Reshaping a nanobody against a bacterial zinc-binding protein

The starting design is a 121-residue nanobody whose three binding loops, CDR1 to CDR3, rest on a mostly helical face of a bacterial zinc-binding protein. Every structure and outcome here is computed, and none comes from a binding measurement.

Target: MSEKKSCCCSAAPKLLFACSGGADVGALADQVARKLTADGVAKMFCLAGIGGRVSGILKTTEAASKIVAIDGCPLNCARKSLEEAGFTDFGHVQLADLGFKKGESPVTEERVMTAAMAVAPHFANLS

Starting nanobody: QVQLQESGGGLVQAGGSLRLSCTYSGQTEYLTAIGWFRQAPGKERETVATITFYRSSTQYADAVKGRFTISRDNAKDTVYLEMNSLKPEDTAVYYCASMRVRDGKLVPENWGQGTQVTVSS

Structure prediction before any mutation:
């Protein structure tokens, strides 16, 4: 069976997955995830690795203490990618629900900050 | 729902100081920010200051910049408004409100009952 290298105090990672789609709201989702990573709130992880079933990505995601998916539009590509890979316990933020409309929401510092304010609280409620 | 309770209001002379407290409770798991607002008799309620829980970013109305400071104490679930160099035009009922992102903007959602601040000349 497995060798145990654990320190009993190891913290599981907090992970973000952004759709990073081609539309302005997809770019916004991407930039929000990167901003929250830079600020130490969570770590943006590879959604493409979830879709491709990359074993290291799946294992890290299985070990996460919190997972949040950020989708720019109602197609919910990030949410669906995680669900198809078997993940069911994660937070979800769709930027359209916050009022960011596709085609009318070019990436700006203000919009990234505003969306980040709505996403960050999902990581404060670790159980 | 988030519940909010203000305290610390009162009567103070011009040039004086007060500290208002806003204690919040309830469904706070997605609380984005707390704002202080004020309403003078016959006027519309206006934003005074806001503080986000993400990065504790603050913003102030021009009329209070340099005189008022908003801050938070997570251990006590409390947000403060330190008011210095008070002027008679600061006289108002002060409200705290929980805030969330809606329509691409940070907007108030739940309100406290308010606390009266009166600044005598």

Numbering runs sequentially along each chain, without an antibody scheme. In CDR2, the binder's Tyr54 lies in a largely hydrophobic patch, and Arg55 pairs with target Asp39. In CDR3, Val101 makes nonpolar contacts, while Asp103 and Gly104 hydrogen-bond to the backbone of target Leu98. The binder's Thr32, Thr52 and Leu106 gather around target Met117, and its Tyr30 meets target His122. Each step changes the binder and is judged against the best design so far.

Problem 1. Tyr54 touches target Lys35, Leu36, Val41, Met113, Ala116, Met117 and Ala120, and hydrogen-bonds to Asp39. Would Y54W be preferred for engaging the target?

Solution. No, predicted binding is far worse, and the variant cannot be placed reliably. Tryptophan is probably too bulky here, and it lacks tyrosine's hydroxyl.

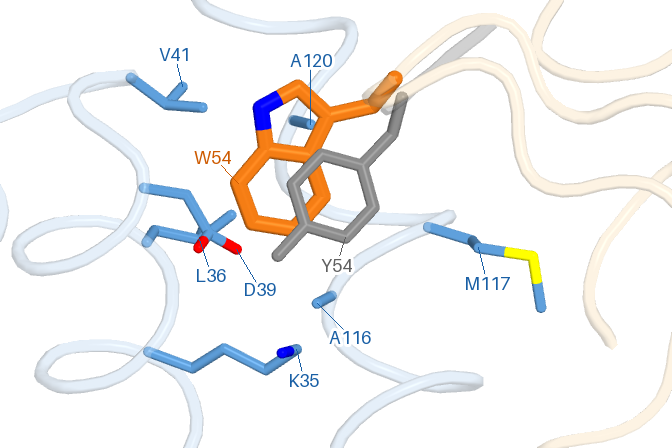
Y54W overlaid on the earlier pose near target Leu36, Asp39 and Met117, with the old side chain gray, the new one orange and target residues blue. Each close-up shows one of several predicted models, with close polar atoms joined by dashes; the description keeps to bonds found in a majority of the models.

Problem 2. Thr32, in CDR1, rests against target Met117. How is predicted binding affected by T32A?

Solution. Positively, and the change is kept. Alanine still reaches Met117, and a small nonpolar group may fit beside methionine more easily than a branched, polar one.

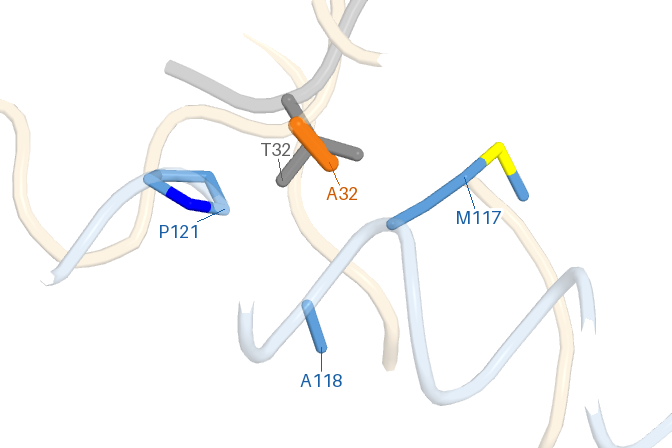
T32A beside target Met117, Ala118 and Pro121.

Problem 3. With Ala32 in place, Tyr30 in CDR1 has no stable contact with the target. Would I expect to regret ordering Y30D?

Solution. No, it improves predicted binding and is carried forward. Asp30 only grazes target His122, so contacts explain little. A short, charged residue may suit this edge better than an unengaged ring.

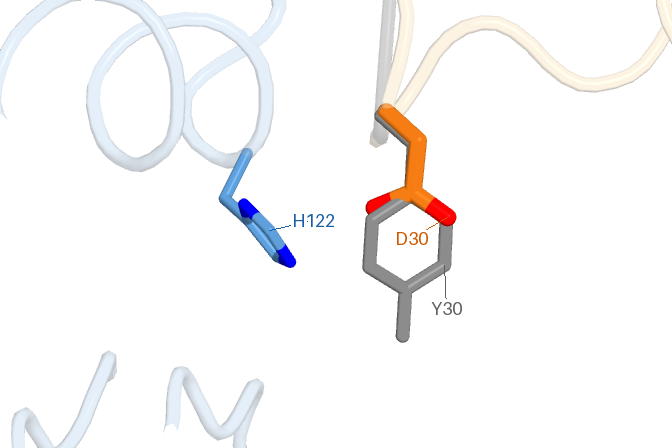
Y30D near target His122.

Problem 4. Thr28 and Leu31, in CDR1, both brush target Pro121. Is T28E with L31A predicted to be good or bad for binding?

Solution. Bad, so both are dropped. The new residues still skim Pro121, and the binder's Glu29 gains a salt bridge to target Lys66. These contacts do not explain the decline, and neither change can be singled out.

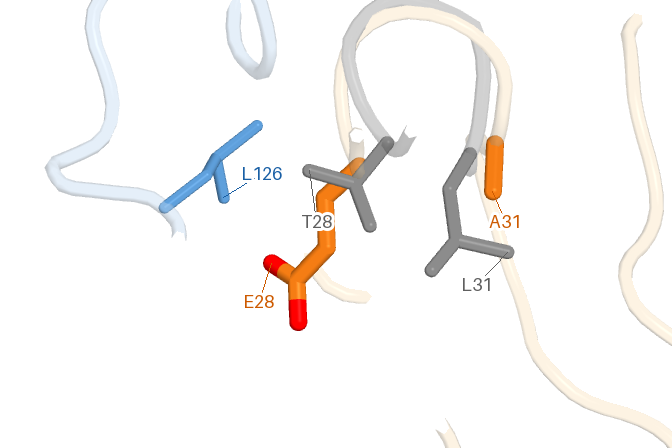
T28E and L31A, shown with target Leu126.

Problem 5. Arg55 forms a salt bridge with target Asp39 but also sits near the positive Lys35. Would R55Y be favored?

Solution. No, the best design so far is predicted to bind far better. Tyr55 hydrogen-bonds to Asp39 and touches Val41, but neighboring Tyr54 loses its own Asp39 bond and its contacts with Leu36 and Met113. The new ring seems to unseat Tyr54 while also giving up the charge pair.

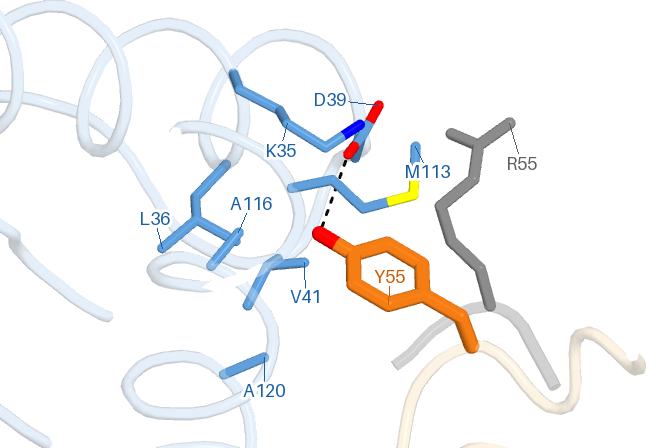
R55Y near target Lys35, Asp39 and Val41.

Problem 6. Asp103 shares a backbone hydrogen bond with target Leu98. What does D103P do to modelled binding?

Solution. It harms it greatly, and no dependable pose emerges. Proline has no backbone NH and restricts the chain's shape, either of which could disrupt the pairing with Leu98.

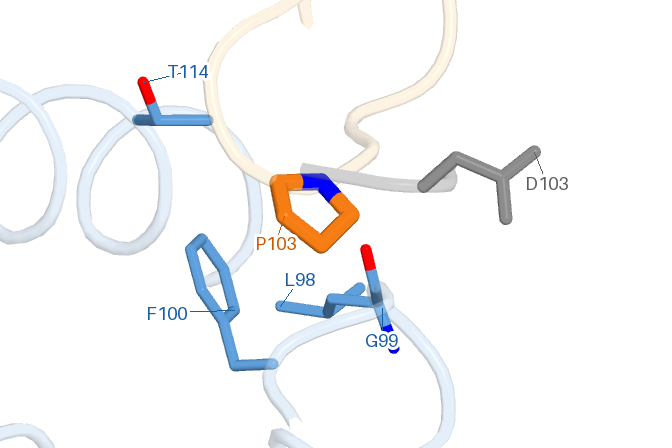
D103P overlaid on the earlier pose beside target Leu98, Gly99 and Phe100.

Problem 7. Arg102, in CDR3, has only a glancing contact with target Leu98. Is R102V an order I would regret?

Solution. Probably, since predicted binding gets worse. Valine touches Leu98 just as lightly, so the cause is unclear. The loop may prefer a long, charged side chain here.

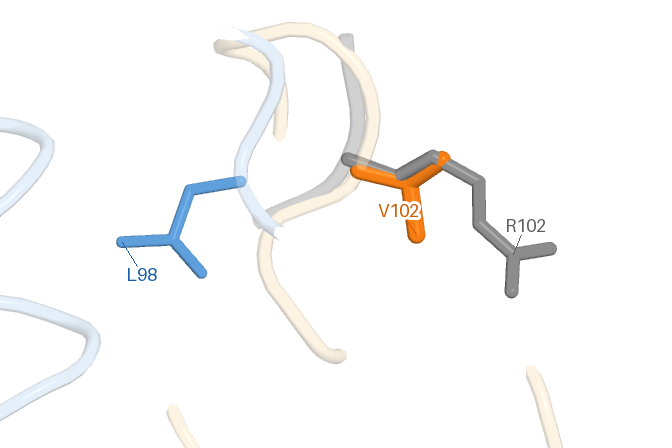
R102V beside target Leu98.

Problem 8. Tyr54 fills the patch around target Leu36, Val41 and Met117 and bonds to Asp39. Good or bad for predicted binding: Y54K?

Solution. Very bad. The nanobody adopts a different pose, with Lys54 against target Gly86 and Phe87 and in a salt bridge with Glu62. A flexible, charged chain is probably a poor substitute for a ring in the original greasy patch.

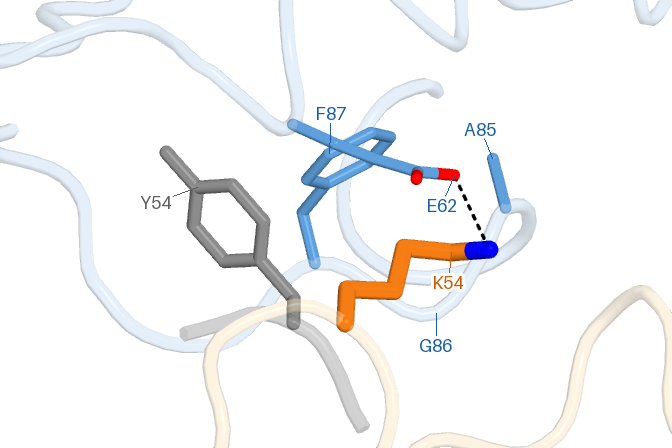
Y54K near target Glu62, Gly86 and Phe87, with the old binder overlaid on the variant's pose.

Problem 9. Glu29, in CDR1, skims target Ala118, Pro121 and His122, while Arg102 brushes Leu98. Would E29L with R102K be preferred?

Solution. No, predicted binding is about the same, and neither change is adopted. Leu29 leans on His122, and Lys102 keeps the light Leu98 contact. Both may be tolerated, or their effects may cancel.

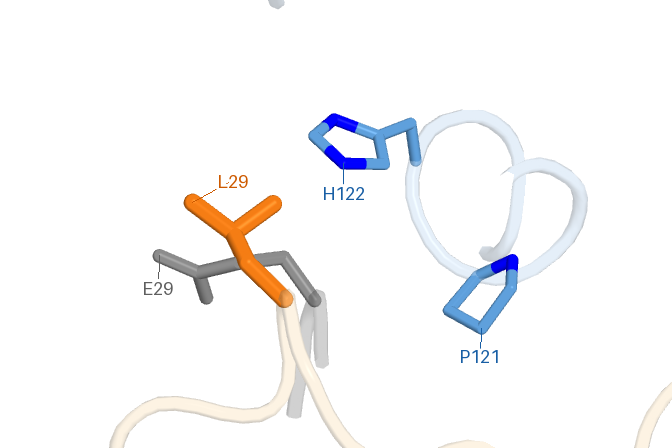
E29L near target Pro121 and His122.

Problem 10. Leu31 grazes target Pro121, and Arg55 pairs with Asp39 close to Lys35. How is predicted binding affected by L31S with R55K?

Solution. Positively, and both are kept. Ser31 still grazes Pro121. Lys55 preserves the salt bridge and lies snugly against Asp39, though it remains near Lys35. Lysine may fit better, or serine may remove needless hydrophobic surface, but the credit cannot be divided.

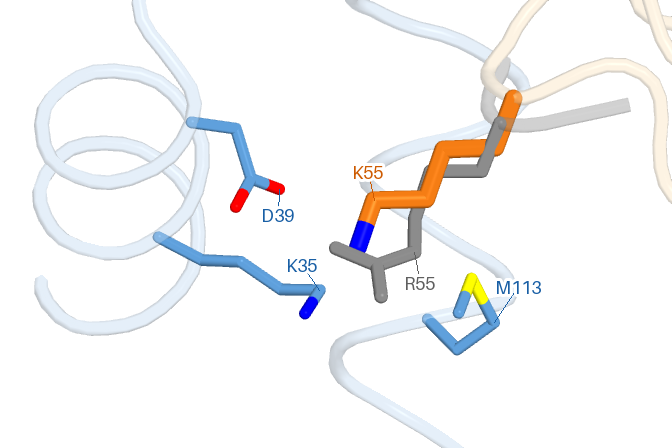
R55K with target Lys35, Asp39 and Met113.

Problem 11. Thr28 lightly touches target Pro121, as Asp30 does His122. Would I regret ordering T28V with D30S?

Solution. Probably, because predicted binding falls sharply. Val28 still skims Pro121, while Ser30 makes no lasting contact. Losing the negative charge may matter, but the changes came together, and such faint contacts hardly explain so large a drop.

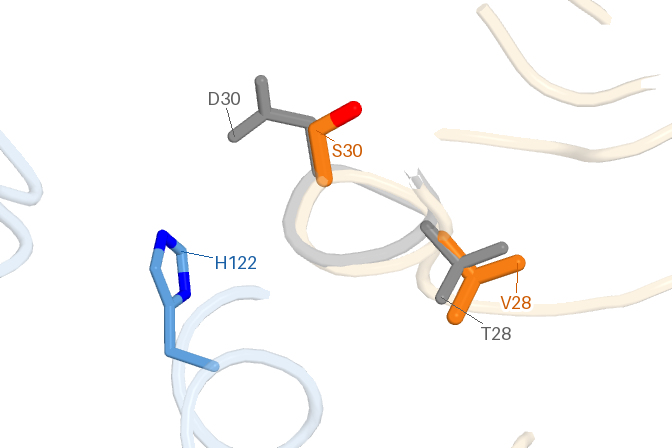
T28V and D30S, shown with target His122.

Problem 12. Tyr54 spans the patch from target Lys35 to Ala120 and bonds to Asp39. Is Y54H expected to be good or bad for binding?

Solution. Bad, by a wide margin. His54 keeps the hydrogen bond and touches Leu36 and Ala120, but loses Lys35, Val41, Met113, Ala116 and Met117. The bond apparently cannot compensate for a smaller, more polar ring.

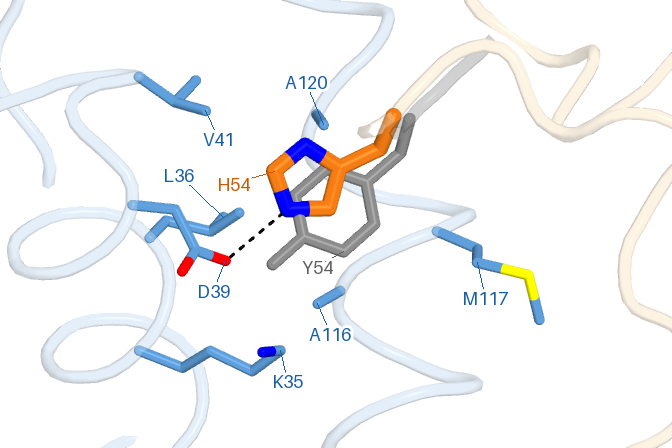
Y54H among target Leu36, Asp39, Val41 and Ala120.

Problem 13. Glu29 now rests against target His122 and makes a backbone hydrogen bond to it, while Tyr54 occupies its usual patch. Would E29P with Y54D engage the target better?

Solution. No, the prediction is far worse. Pro29 touches His122 and Leu126 without the hydrogen bond, Asp54 reaches only Ala120, and Lys55 is no longer near target Lys35. Emptying the patch and putting an acid near Asp39 is a plausible cause, though proline may contribute.

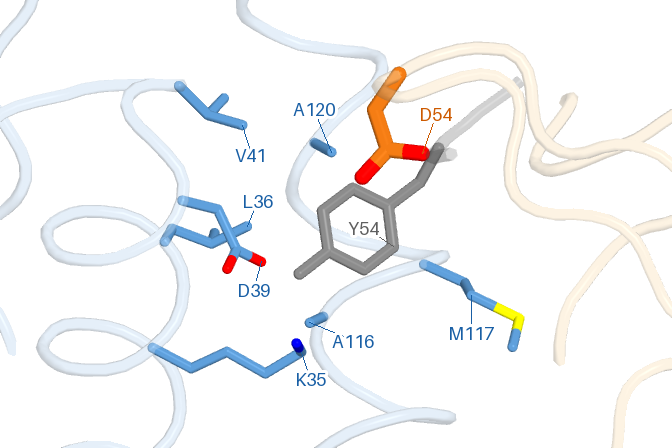
Y54D among target Leu36, Asp39 and Ala120.

Problem 14. Lys55 pairs with target Asp39, and Val101 nestles against Leu98, Thr114 and Ala118. How does K55G with V101I affect modelled binding?

Solution. Very negatively, leaving no trustworthy pose. Glycine cannot make the salt bridge, and isoleucine may crowd valine's niche. Either or both could be responsible.

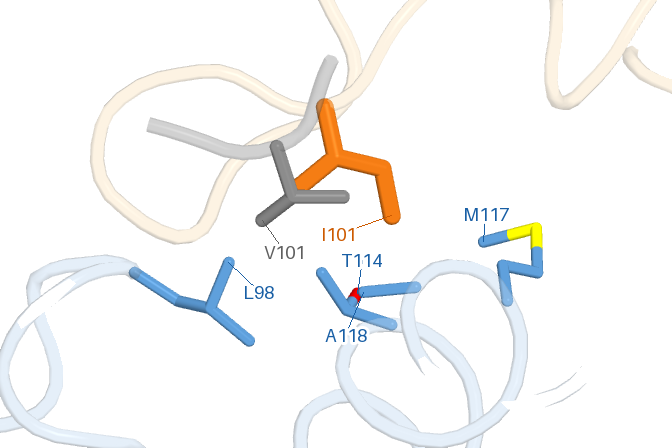
V101I beside target Leu98, Thr114 and Ala118.

Problem 15. Val101 sits between target Leu98, Thr114 and Ala118. Is V101T something I would regret ordering?

Solution. Very likely, as predicted binding is much worse and the binder's position becomes uncertain. Threonine has nearly valine's shape but swaps a methyl for a hydroxyl, which suggests that this site needs nonpolar contact.

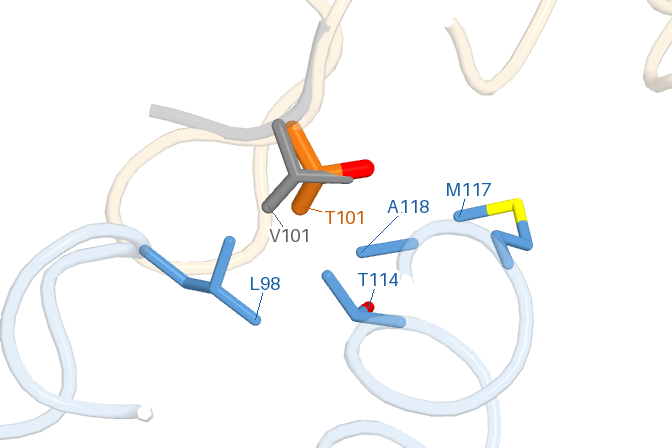
V101T overlaid on the earlier pose near target Leu98, Thr114 and Ala118.

Problem 16. Glu29 contacts target His122, including through a backbone hydrogen bond. Good or bad for predicted binding: E29F?

Solution. Bad. Phe29 still meets His122, but the hydrogen bond disappears. Since leucine seemed tolerable in step 9, the trouble may be the bulky ring shifting the backbone more than the loss of charge.

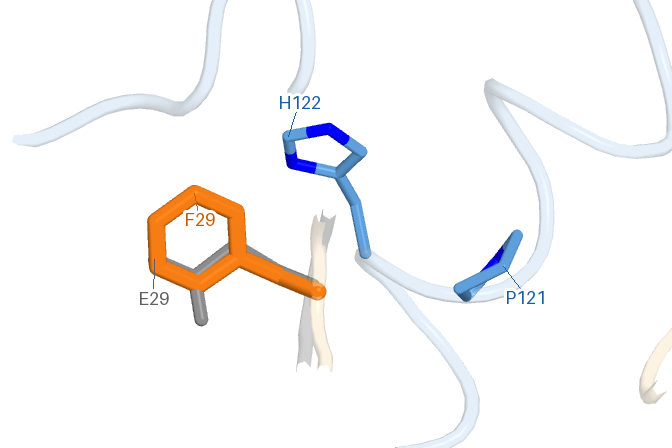
E29F near target Pro121 and His122.

Problem 17. Ala32 lies against target Met117. Would A32H be preferred?

Solution. No, the best design so far is predicted to bind better. His32 touches Met117 and Ala118, and the binder gains contacts from Glu29 to Pro121 and from Val101 to Met117. However, Glu29 loses its backbone bond to His122. As step 2 also suggests, this position seems to favor a small side chain.

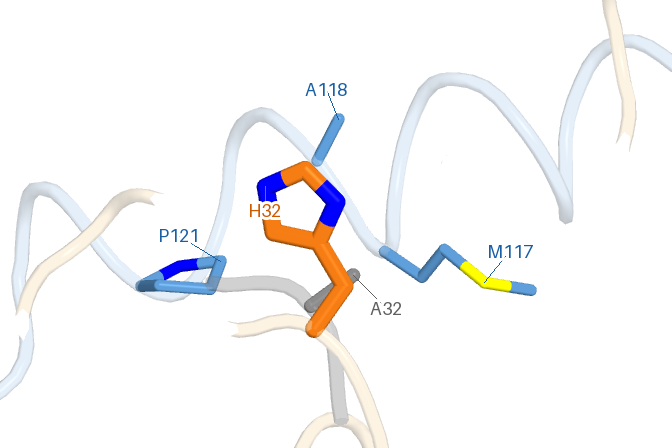
A32H beside target Met117, Ala118 and Pro121.

The best design overall comes from step 10 and carries Y30D, L31S, T32A and R55K. It is predicted to bind far better than the start, with moderate confidence in the modelled interface.

Final nanobody: QVQLQESGGGLVQAGGSLRLSCTYSGQTEDSAAIGWFRQAPGKERETVATITFYKSSTQYADAVKGRFTISRDNAKDTVYLEMNSLKPEDTAVYYCASMRVRDGKLVPENWGQGTQVTVSS

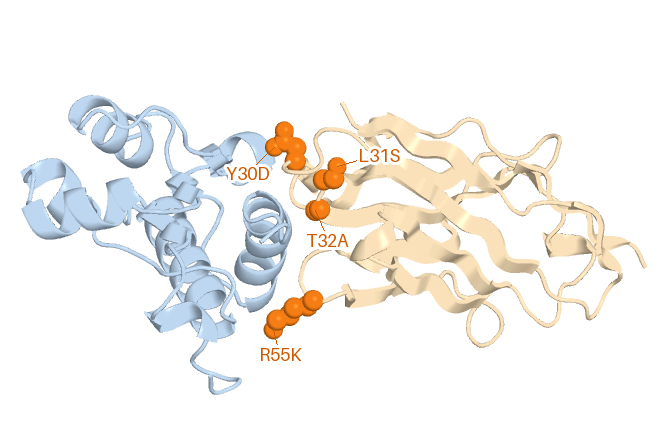
The final complex, with the target pale blue, the binder pale orange and side chains that differ from the start shown as orange spheres.

Against this target, the predictions favor tyrosine at binder position 54, covering the hydrophobic patch and bonding to target Asp39. Larger, smaller and charged replacements all fare badly. Position 55 is best left positive to pair with Asp39. In CDR3, the predictions favor valine at 101 and a backbone at 103 and 104 that can pair with target Leu98, so a hydroxyl at 101 and proline at 103 are best avoided, as is valine at 102.

In CDR1, they favor alanine at 32 against target Met117, aspartate over tyrosine at 30, and Glu29 with its backbone bond to target His122. Bulky rings at 29 and 32 are disfavored, and added contacts offer little predicted benefit when they disturb existing ones.